Minibinder variants against a BppU N-terminal domain-containing protein

The target is a BppU N-terminal domain-containing protein from a marine sediment metagenome.

Target sequence: MGDVTLTPIQAVPGSVDGSTPQAMAAADNYIMRNDGKTILHFIKTGAGAATITIVTPKTVGGLAVAEQTFVVDATTGIEFAGPFPPDLYNDPSGDIDISTSEDTAITVQAIRL

Starting binder sequence: GRERRRPLRKLLYELFDPEDPSRPVRMHFGPSAKDVLENLKAAAAPDVITMEPGMSEEEKKRIIDVMVARLEKRADQ

Computed backbone of the complex, before any changes:
């Protein structure tokens, strides 16, 4: 339970190989300072499908924007998401907030474009 | 900021290319502020690019070209 900061890696050859993706726990919130030029890379090798939630704090006319969700499949899931327009995704601190519903062997990596 | 195109392409060829025939890879372009403003009461359809296993190298190149262009457009607003 807590906020875990994702540190983006630069999108250059070899950078992903030389980095360690962030293992996700369903009890934790993942935050990333967002300038609109970053994507997320999810890999799941564990059992159980996970639903990723990326918070969209903006309201329009008092109506909440639906949060972005998608599934990372059990054992085979590979999903990318982004970029994230700051006006729609940033919380008051300039960060985006990411969570997973299931956490068996699932990682996330932030990649700066 | 366009000096990043070549490294992005190489990264995508490494990561956005399923080696396992059971593992398609997807890119999720979520909503934008413009989409929300234009469709205040309806959710926009999901905008997803998928790389299926077994595509030819020519098809993979076309998908990567589209993906690079869309990523850069969305990142530049």
């Amino acid at each position: 339970m807590g906020d875990v900061t994702l540190t983006p890696i630069q999108a250059v050859p070899g950078s992903v190989d030389g980095s360690t993706p962030q293992a996700m726990a369903a009890a934790d919130n993942y935050i990333m300072r967002n300038d609109g030029k970053t994507i997320l890379h999810f890999i799941k090798t564990g059992a159980g499908a996970a639903t990723i939630t990326i918070v969209t704090p903006k309201t329009v006319g008092g109506l909440a924007v639906a949060e972005q969700t998608f599934v990372v499949d059990a054992t085979t899931g590979i999903e990318f998401a982004g970029p994230f327009p700051p006006d729609l995704y940033n919380d008051p601190s300039g960060d985006i907030d990411i969570s997973t519903s299931e956490d068996t062997a699932i990682t996330v990596q932030a990649i700066r474009l | 900021g366009r000096e990043r195109r070549r490294p992005l392409r190489k990264l995508l060829y490494e990561l956005f290319d399923p080696e396992d025939p059971s593992r398609p890879v997807r890119m999720h372009f979520g909503p934008s502020a413009k989409d929300v403003l234009e469709n205040l009461k309806a959710a926009a359809a999901p905008d997803v690019i998928t790389m299926e296993p077994g595509m030819s190298e020519e098809e993979k190149k076309r998908i990567i070209d589209v993906m690079v262009a869309r990523l850069e457009k969305r990142a530049d607003q």

All structures and binding effects described here are computed, and none has been measured.

Following Pro7→Arg/Ala75→Leu, the binder is predicted to bind more strongly than the starting design. In helix 3, Ala75 only grazes target Lys37, whereas the larger leucine rests against target Lys37 and Pro83. In helix 1, Arg7 trades the proline's packing against target Pro13 for faint contact with target Gln10 and Leu113. Added nonpolar contact from the leucine is a plausible cause, although neither mutation is tested alone. Both are carried forward.

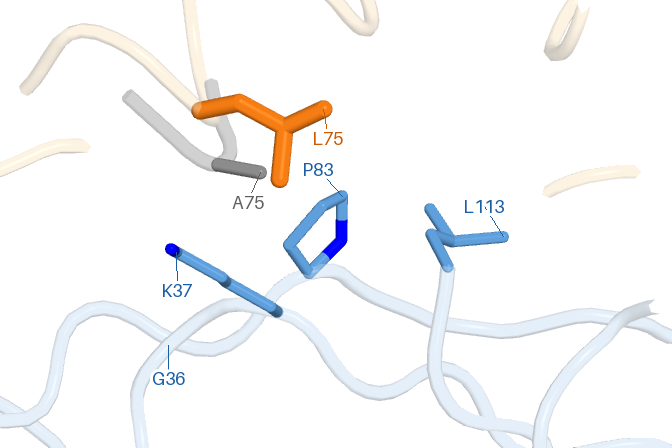
Ala75→Leu, with the old side chain in gray, the new one in orange, and target Lys37, Pro83 and Leu113 in blue. The close-ups each come from a single predicted structure, whose polar contacts are dashed; the discussion ignores those that don't recur across predictions.

The Met27→Lys/His28→Met variant is predicted to associate far less readily than the best design so far, and cannot be placed reliably on the target. In strand 1, Met27 lies against target Phe80 and Ala81, while His28 touches target Phe70 and Ala81 and hydrogen-bonds to Glu79. Lysine probably brings a charge onto a nonpolar surface, and methionine lacks the histidine's polar ring.

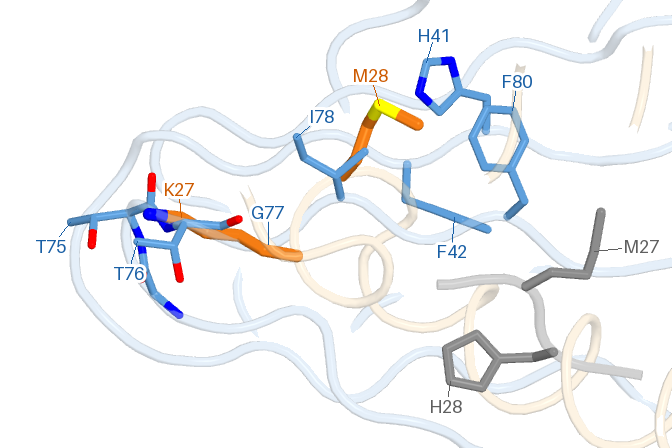
Met27→Lys/His28→Met, overlaid on the earlier pose, with target Thr76, Ile78 and Phe80.

If Ala33→Pro/Ile49→Ala is tested, it is expected to come out far behind the best design so far. No dependable binding arrangement emerges, although binder Ala33 only brushes target Leu88 and binder Ile49 has no persistent target contact. Lost contacts explain little; proline may distort helix 2, or alanine may leave the binder's core underfilled.

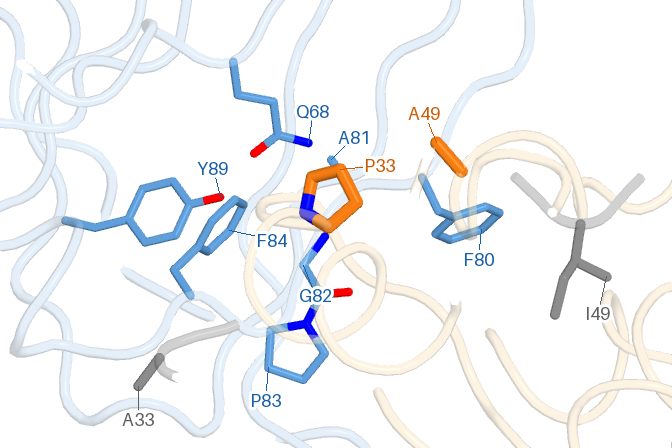
Ala33→Pro/Ile49→Ala, overlaid on the earlier pose, with target Gln68, Phe84 and Tyr89.

Next to the best design so far, the Glu14→Lys/Phe29→Ile variant is predicted to bind far worse, and its placement is uncertain. Binder Glu14 hydrogen-bonds to the backbone of target Gly14, and binder Phe29 leans on target Pro83. Lysine might relieve repulsion from nearby target Asp17, but any such benefit appears outweighed by the loss of the glutamate's bond or the aromatic ring.

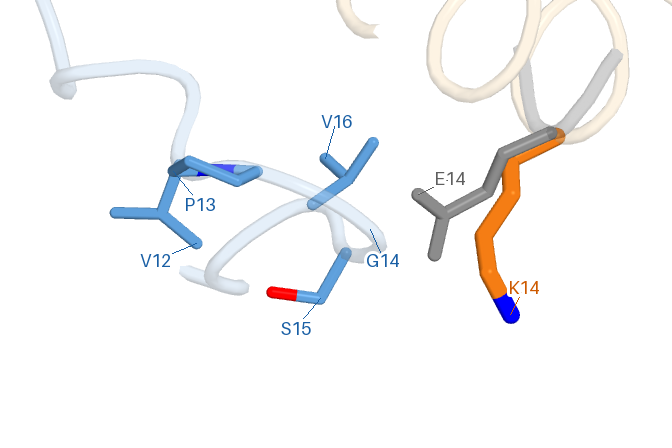
Glu14→Lys beside the target loop from Val12 to Val16.

His28→Met/Pro31→Leu, compared with the best design so far, produces far looser predicted binding, with no well-defined complex. Binder Pro31 makes only glancing contact with target Pro85, Leu88 and Tyr89, though its rigidity may shape the loop. The histidine that bonds to target Glu79 is again removed, which suggests that it matters.

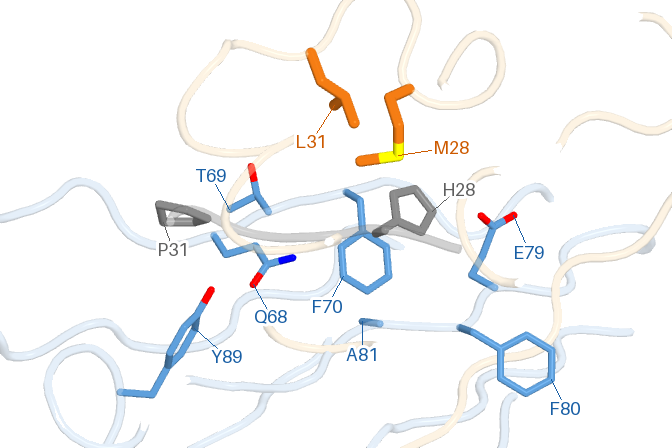
His28→Met/Pro31→Leu, overlaid on the earlier pose, with target Phe70, Glu79 and Tyr89.

Following His28→Ser/Phe29→Leu, the binder is predicted to bind far more weakly and has no reliable position on the target. Serine is polar but probably too short to reach target Glu79 and cover Phe70 as histidine does. Leucine also replaces the ring next to target Pro83, so the two effects cannot be separated.

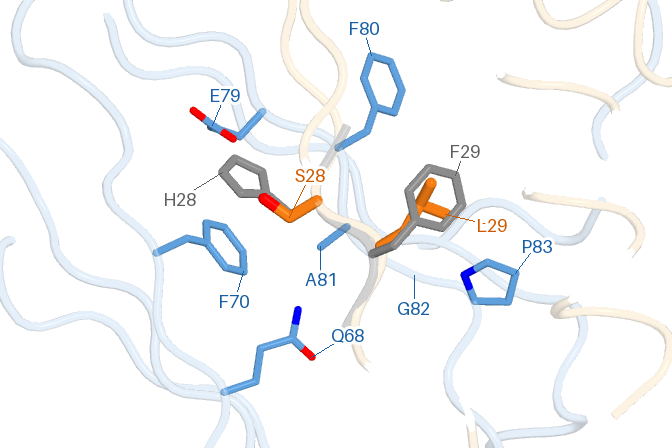
His28→Ser/Phe29→Leu with target Phe70, Glu79 and Pro83.

The Arg26→Asn/Phe29→His variant is computed to associate far less readily than the best design so far, leaving its binding mode unresolved. Binder Arg26 forms salt bridges with target Asp73 and Glu79, which a short, neutral asparagine cannot reproduce. Histidine also makes binder position 29 more polar, which may suit neither target Pro83 nor the binder's own fold.

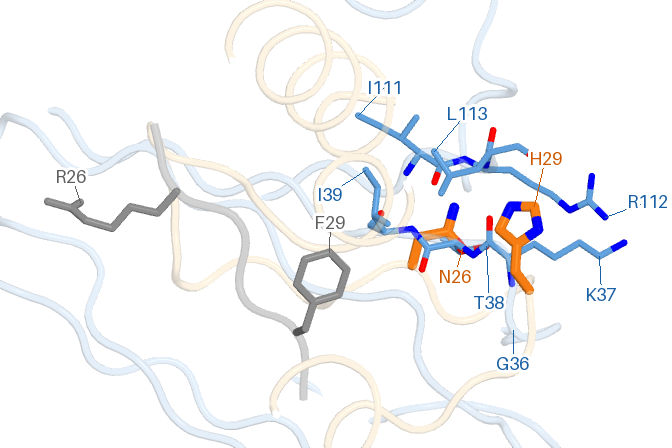
Arg26→Asn/Phe29→His, overlaid on the earlier pose, with target Lys37, Ile39 and Leu113.

If Leu8→Ile/Tyr13→Phe is tested, it is expected to fall behind the best design so far. Binder Leu8 touches target Leu113, but isoleucine, branched closer to the backbone and less favorable in a helix, loses that contact. Neither side chain at binder position 13 steadily engages the target, so any effect there is probably indirect.

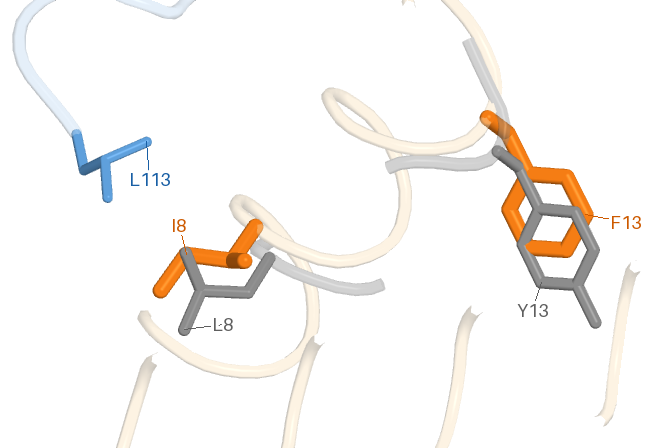
Leu8→Ile/Tyr13→Phe with target Leu113.

Next to the best design so far, the Arg23→Lys/Ala45→Asp variant binds worse in the prediction. From a binder loop, Arg23 hydrogen-bonds to the backbone of target Lys44, Thr76 and Gly77. Lysine gains a salt bridge to target Asp73 but loses these bonds, and binder Arg26 loses its backbone pairing with target Ile78. Arginine's broad guanidinium group seems the better fit, although binder position 45, without steady target contact before or after, may also contribute.

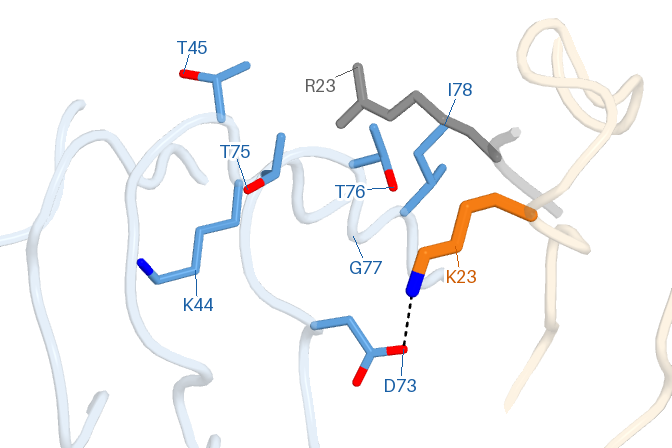
Arg23→Lys with target Lys44, Asp73, Thr76 and Gly77.

Gly30→Tyr/Val36→Met produces predicted binding about equivalent to that of the best design so far. In the loop after strand 1, Gly30 scarcely reaches target Gln68 and Tyr89, whereas tyrosine lies against both and against target Ala81, Gly82 and Phe84. In helix 2, Met36 keeps the valine's contacts with target Val60, Val65 and Leu88. The added contacts bring no clear gain, and neither mutation is kept.

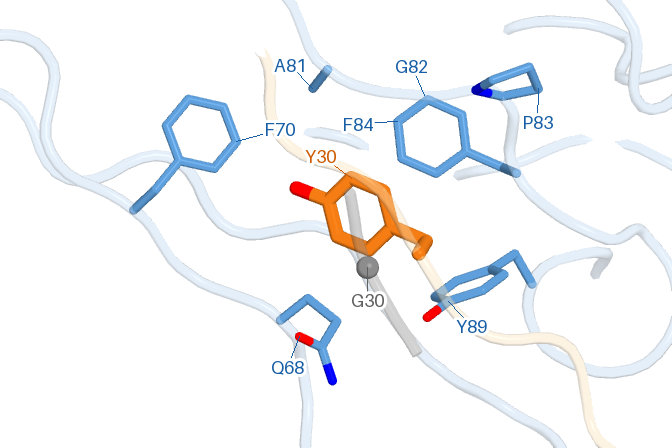
Gly30→Tyr with target Gln68, Phe84 and Tyr89.

Following Gly30→Leu/Ala42→Phe, the binder is predicted to bind far more strongly. Leu30 settles among target Gln68, Phe70, Gly82, Phe84 and Tyr89, a largely aromatic site suited to a hydrophobic side chain. In another binder loop, Ala42 has no lasting target contact, but Phe42 covers target Val60, Leu63 and Val65 and forms a backbone hydrogen bond with target Ala66. Burial of these nonpolar surfaces probably explains the gain, though each mutation's share is unknown. Both are carried forward.

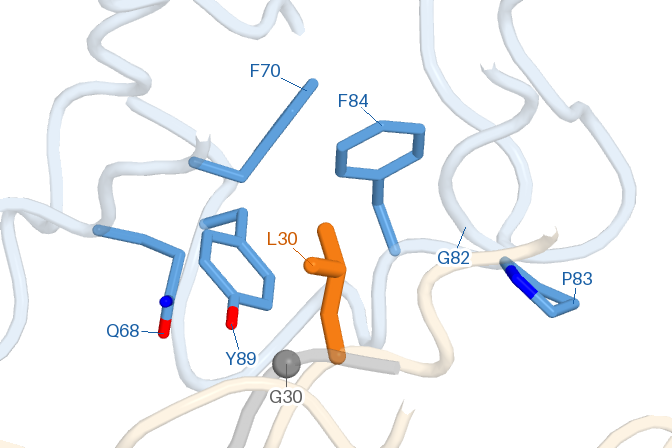
Gly30→Leu with target Gln68, Phe70, Phe84 and Tyr89.

The Glu3→Ile/Leu11→Asn variant is predicted to associate far less readily than the best design so far. In helix 1, Leu11 rests on target Ala11, whereas the polar asparagine holds no steady contact; binder position 3 has none in either form. The binder shifts, and this helix loses contacts with target Pro13, Gly14 and Val16, suggesting that a nonpolar residue at position 11 helps seat it.

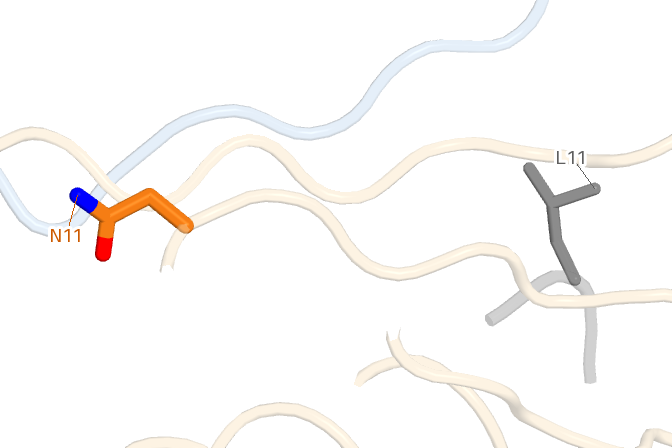
Leu11→Asn, with the earlier binder overlaid on the new pose and no target residue near enough to draw.

If Val25→Tyr/Met27→Tyr is tested, it is expected to finish far behind the best design so far. Binder Val25 contacts target Ile78 and Phe80, but tyrosine retains only Ile78. Binder Tyr27 keeps the methionine's partners and adds target Ile39 and a hydrogen bond to the backbone of target Gly82. The bulky rings may nonetheless crowd the paired strands, consistent with binder Arg23 losing its bond to target Lys44.

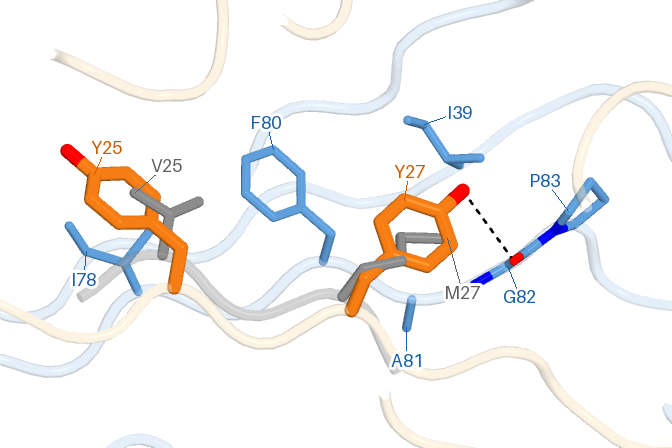
Val25→Tyr/Met27→Tyr with target Ile39, Ile78, Phe80 and Gly82.

Next to the best design so far, the Leu30→Pro/Phe42→Asp variant is modelled to bind worse. Proline still touches target Gly82, Phe84 and Tyr89 but no longer lies against Gln68 or Phe70. Aspartate loses contact with target Val60, Leu63 and Val65, a hydrophobic patch ill suited to a charge. Reduced packing at either site could account for the decline.

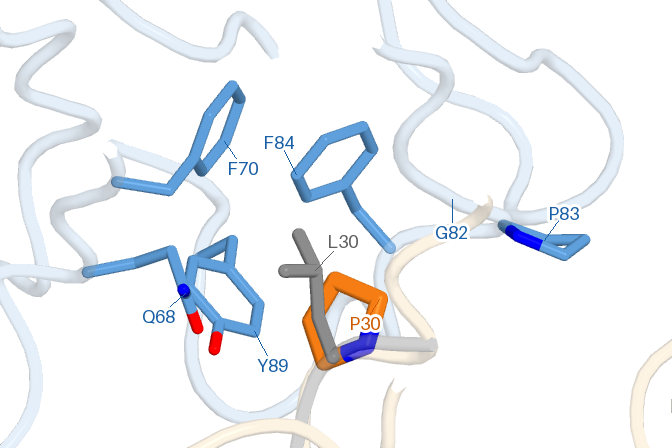
Leu30→Pro with target Gln68, Phe70, Phe84 and Tyr89.

Ala33→Leu/Ala44→Met, compared with the best design so far, produces far looser computed binding and no trustworthy bound structure. Binder Ala33 sits against target Lys58 and Asp87, and the backbone of binder Ala44 hydrogen-bonds to target Gln68. One or both of these close approaches may leave too little room for a larger side chain.

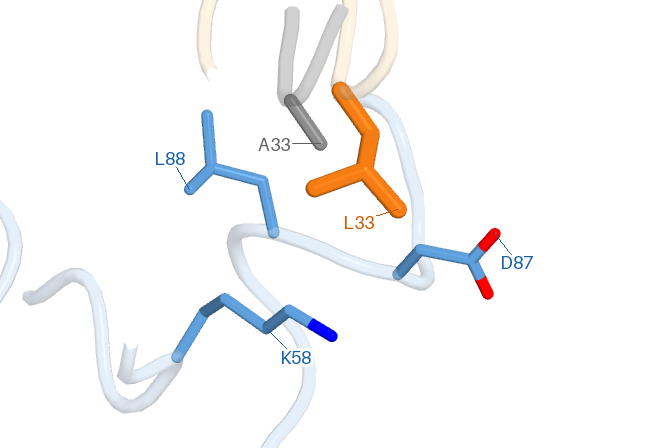
Ala33→Leu with target Lys58, Asp87 and Leu88.

Following Leu15→Ser/Leu40→Pro, the binder is predicted to bind more strongly. In helix 1, Ser15 keeps the leucine's contact with target Phe80 but loses target Val16, while binder loop position 40 has no steady target contact before or after. The helix gives up some contacts around target Ala11 to Gly14, and binder Arg7, Leu8 and Leu11 now meet target Val12, Leu113 and Phe80, respectively. The mutated residues' own contacts do not explain the gain, which may reflect a reseated helix or a stiffer loop. Both mutations are kept.

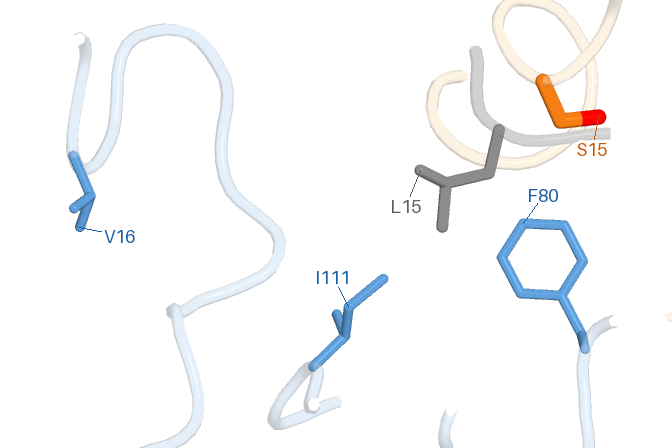
Leu15→Ser with target Val16, Phe80 and Ile111.

The best design overall carries Pro7→Arg/Leu15→Ser/Gly30→Leu/Leu40→Pro/Ala42→Phe/Ala75→Leu. It is predicted to bind far better than the starting design, through a confidently modelled interface.

Final binder sequence: GRERRRRLRKLLYESFDPEDPSRPVRMHFLPSAKDVLENPKFAAAPDVITMEPGMSEEEKKRIIDVMVARLEKRLDQ

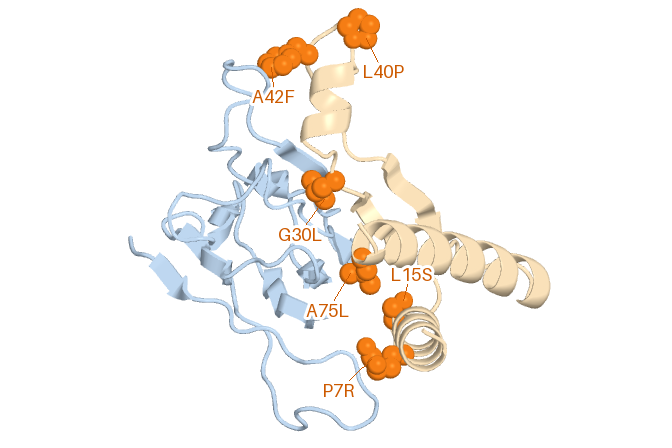
The final complex, with the target in pale blue, the binder in pale orange and side chains that differ from the start as orange spheres.

The predictions favor a binder strand that pairs with the target backbone at Ile78, Phe80 and Gly82. In and beside that strand, they favor Arg23 to bond with the target backbone around Thr76, Arg26 to complement target Asp73 and Glu79, and His28 to meet target Phe70 and Glu79. Moderately sized nonpolar residues suit binder positions 25 and 27, and Phe29 appears worth retaining even though its contact with target Pro83 is dispensable.

Around this strand, the predictions favor hydrophobic side chains on hydrophobic patches: binder Leu30 beside target Phe84 and Tyr89, binder Phe42 over target Val60, Leu63 and Val65, and leucines at binder positions 8, 11 and 75 toward target Phe80, Ile111 and Leu113. They disfavor paired tyrosines at binder positions 25 and 27, polar or charged replacements at 11, 27 and 42, and anything tried in place of the alanines at 33 and 44. Because every variant changes two residues, these preferences for individual positions remain inferences.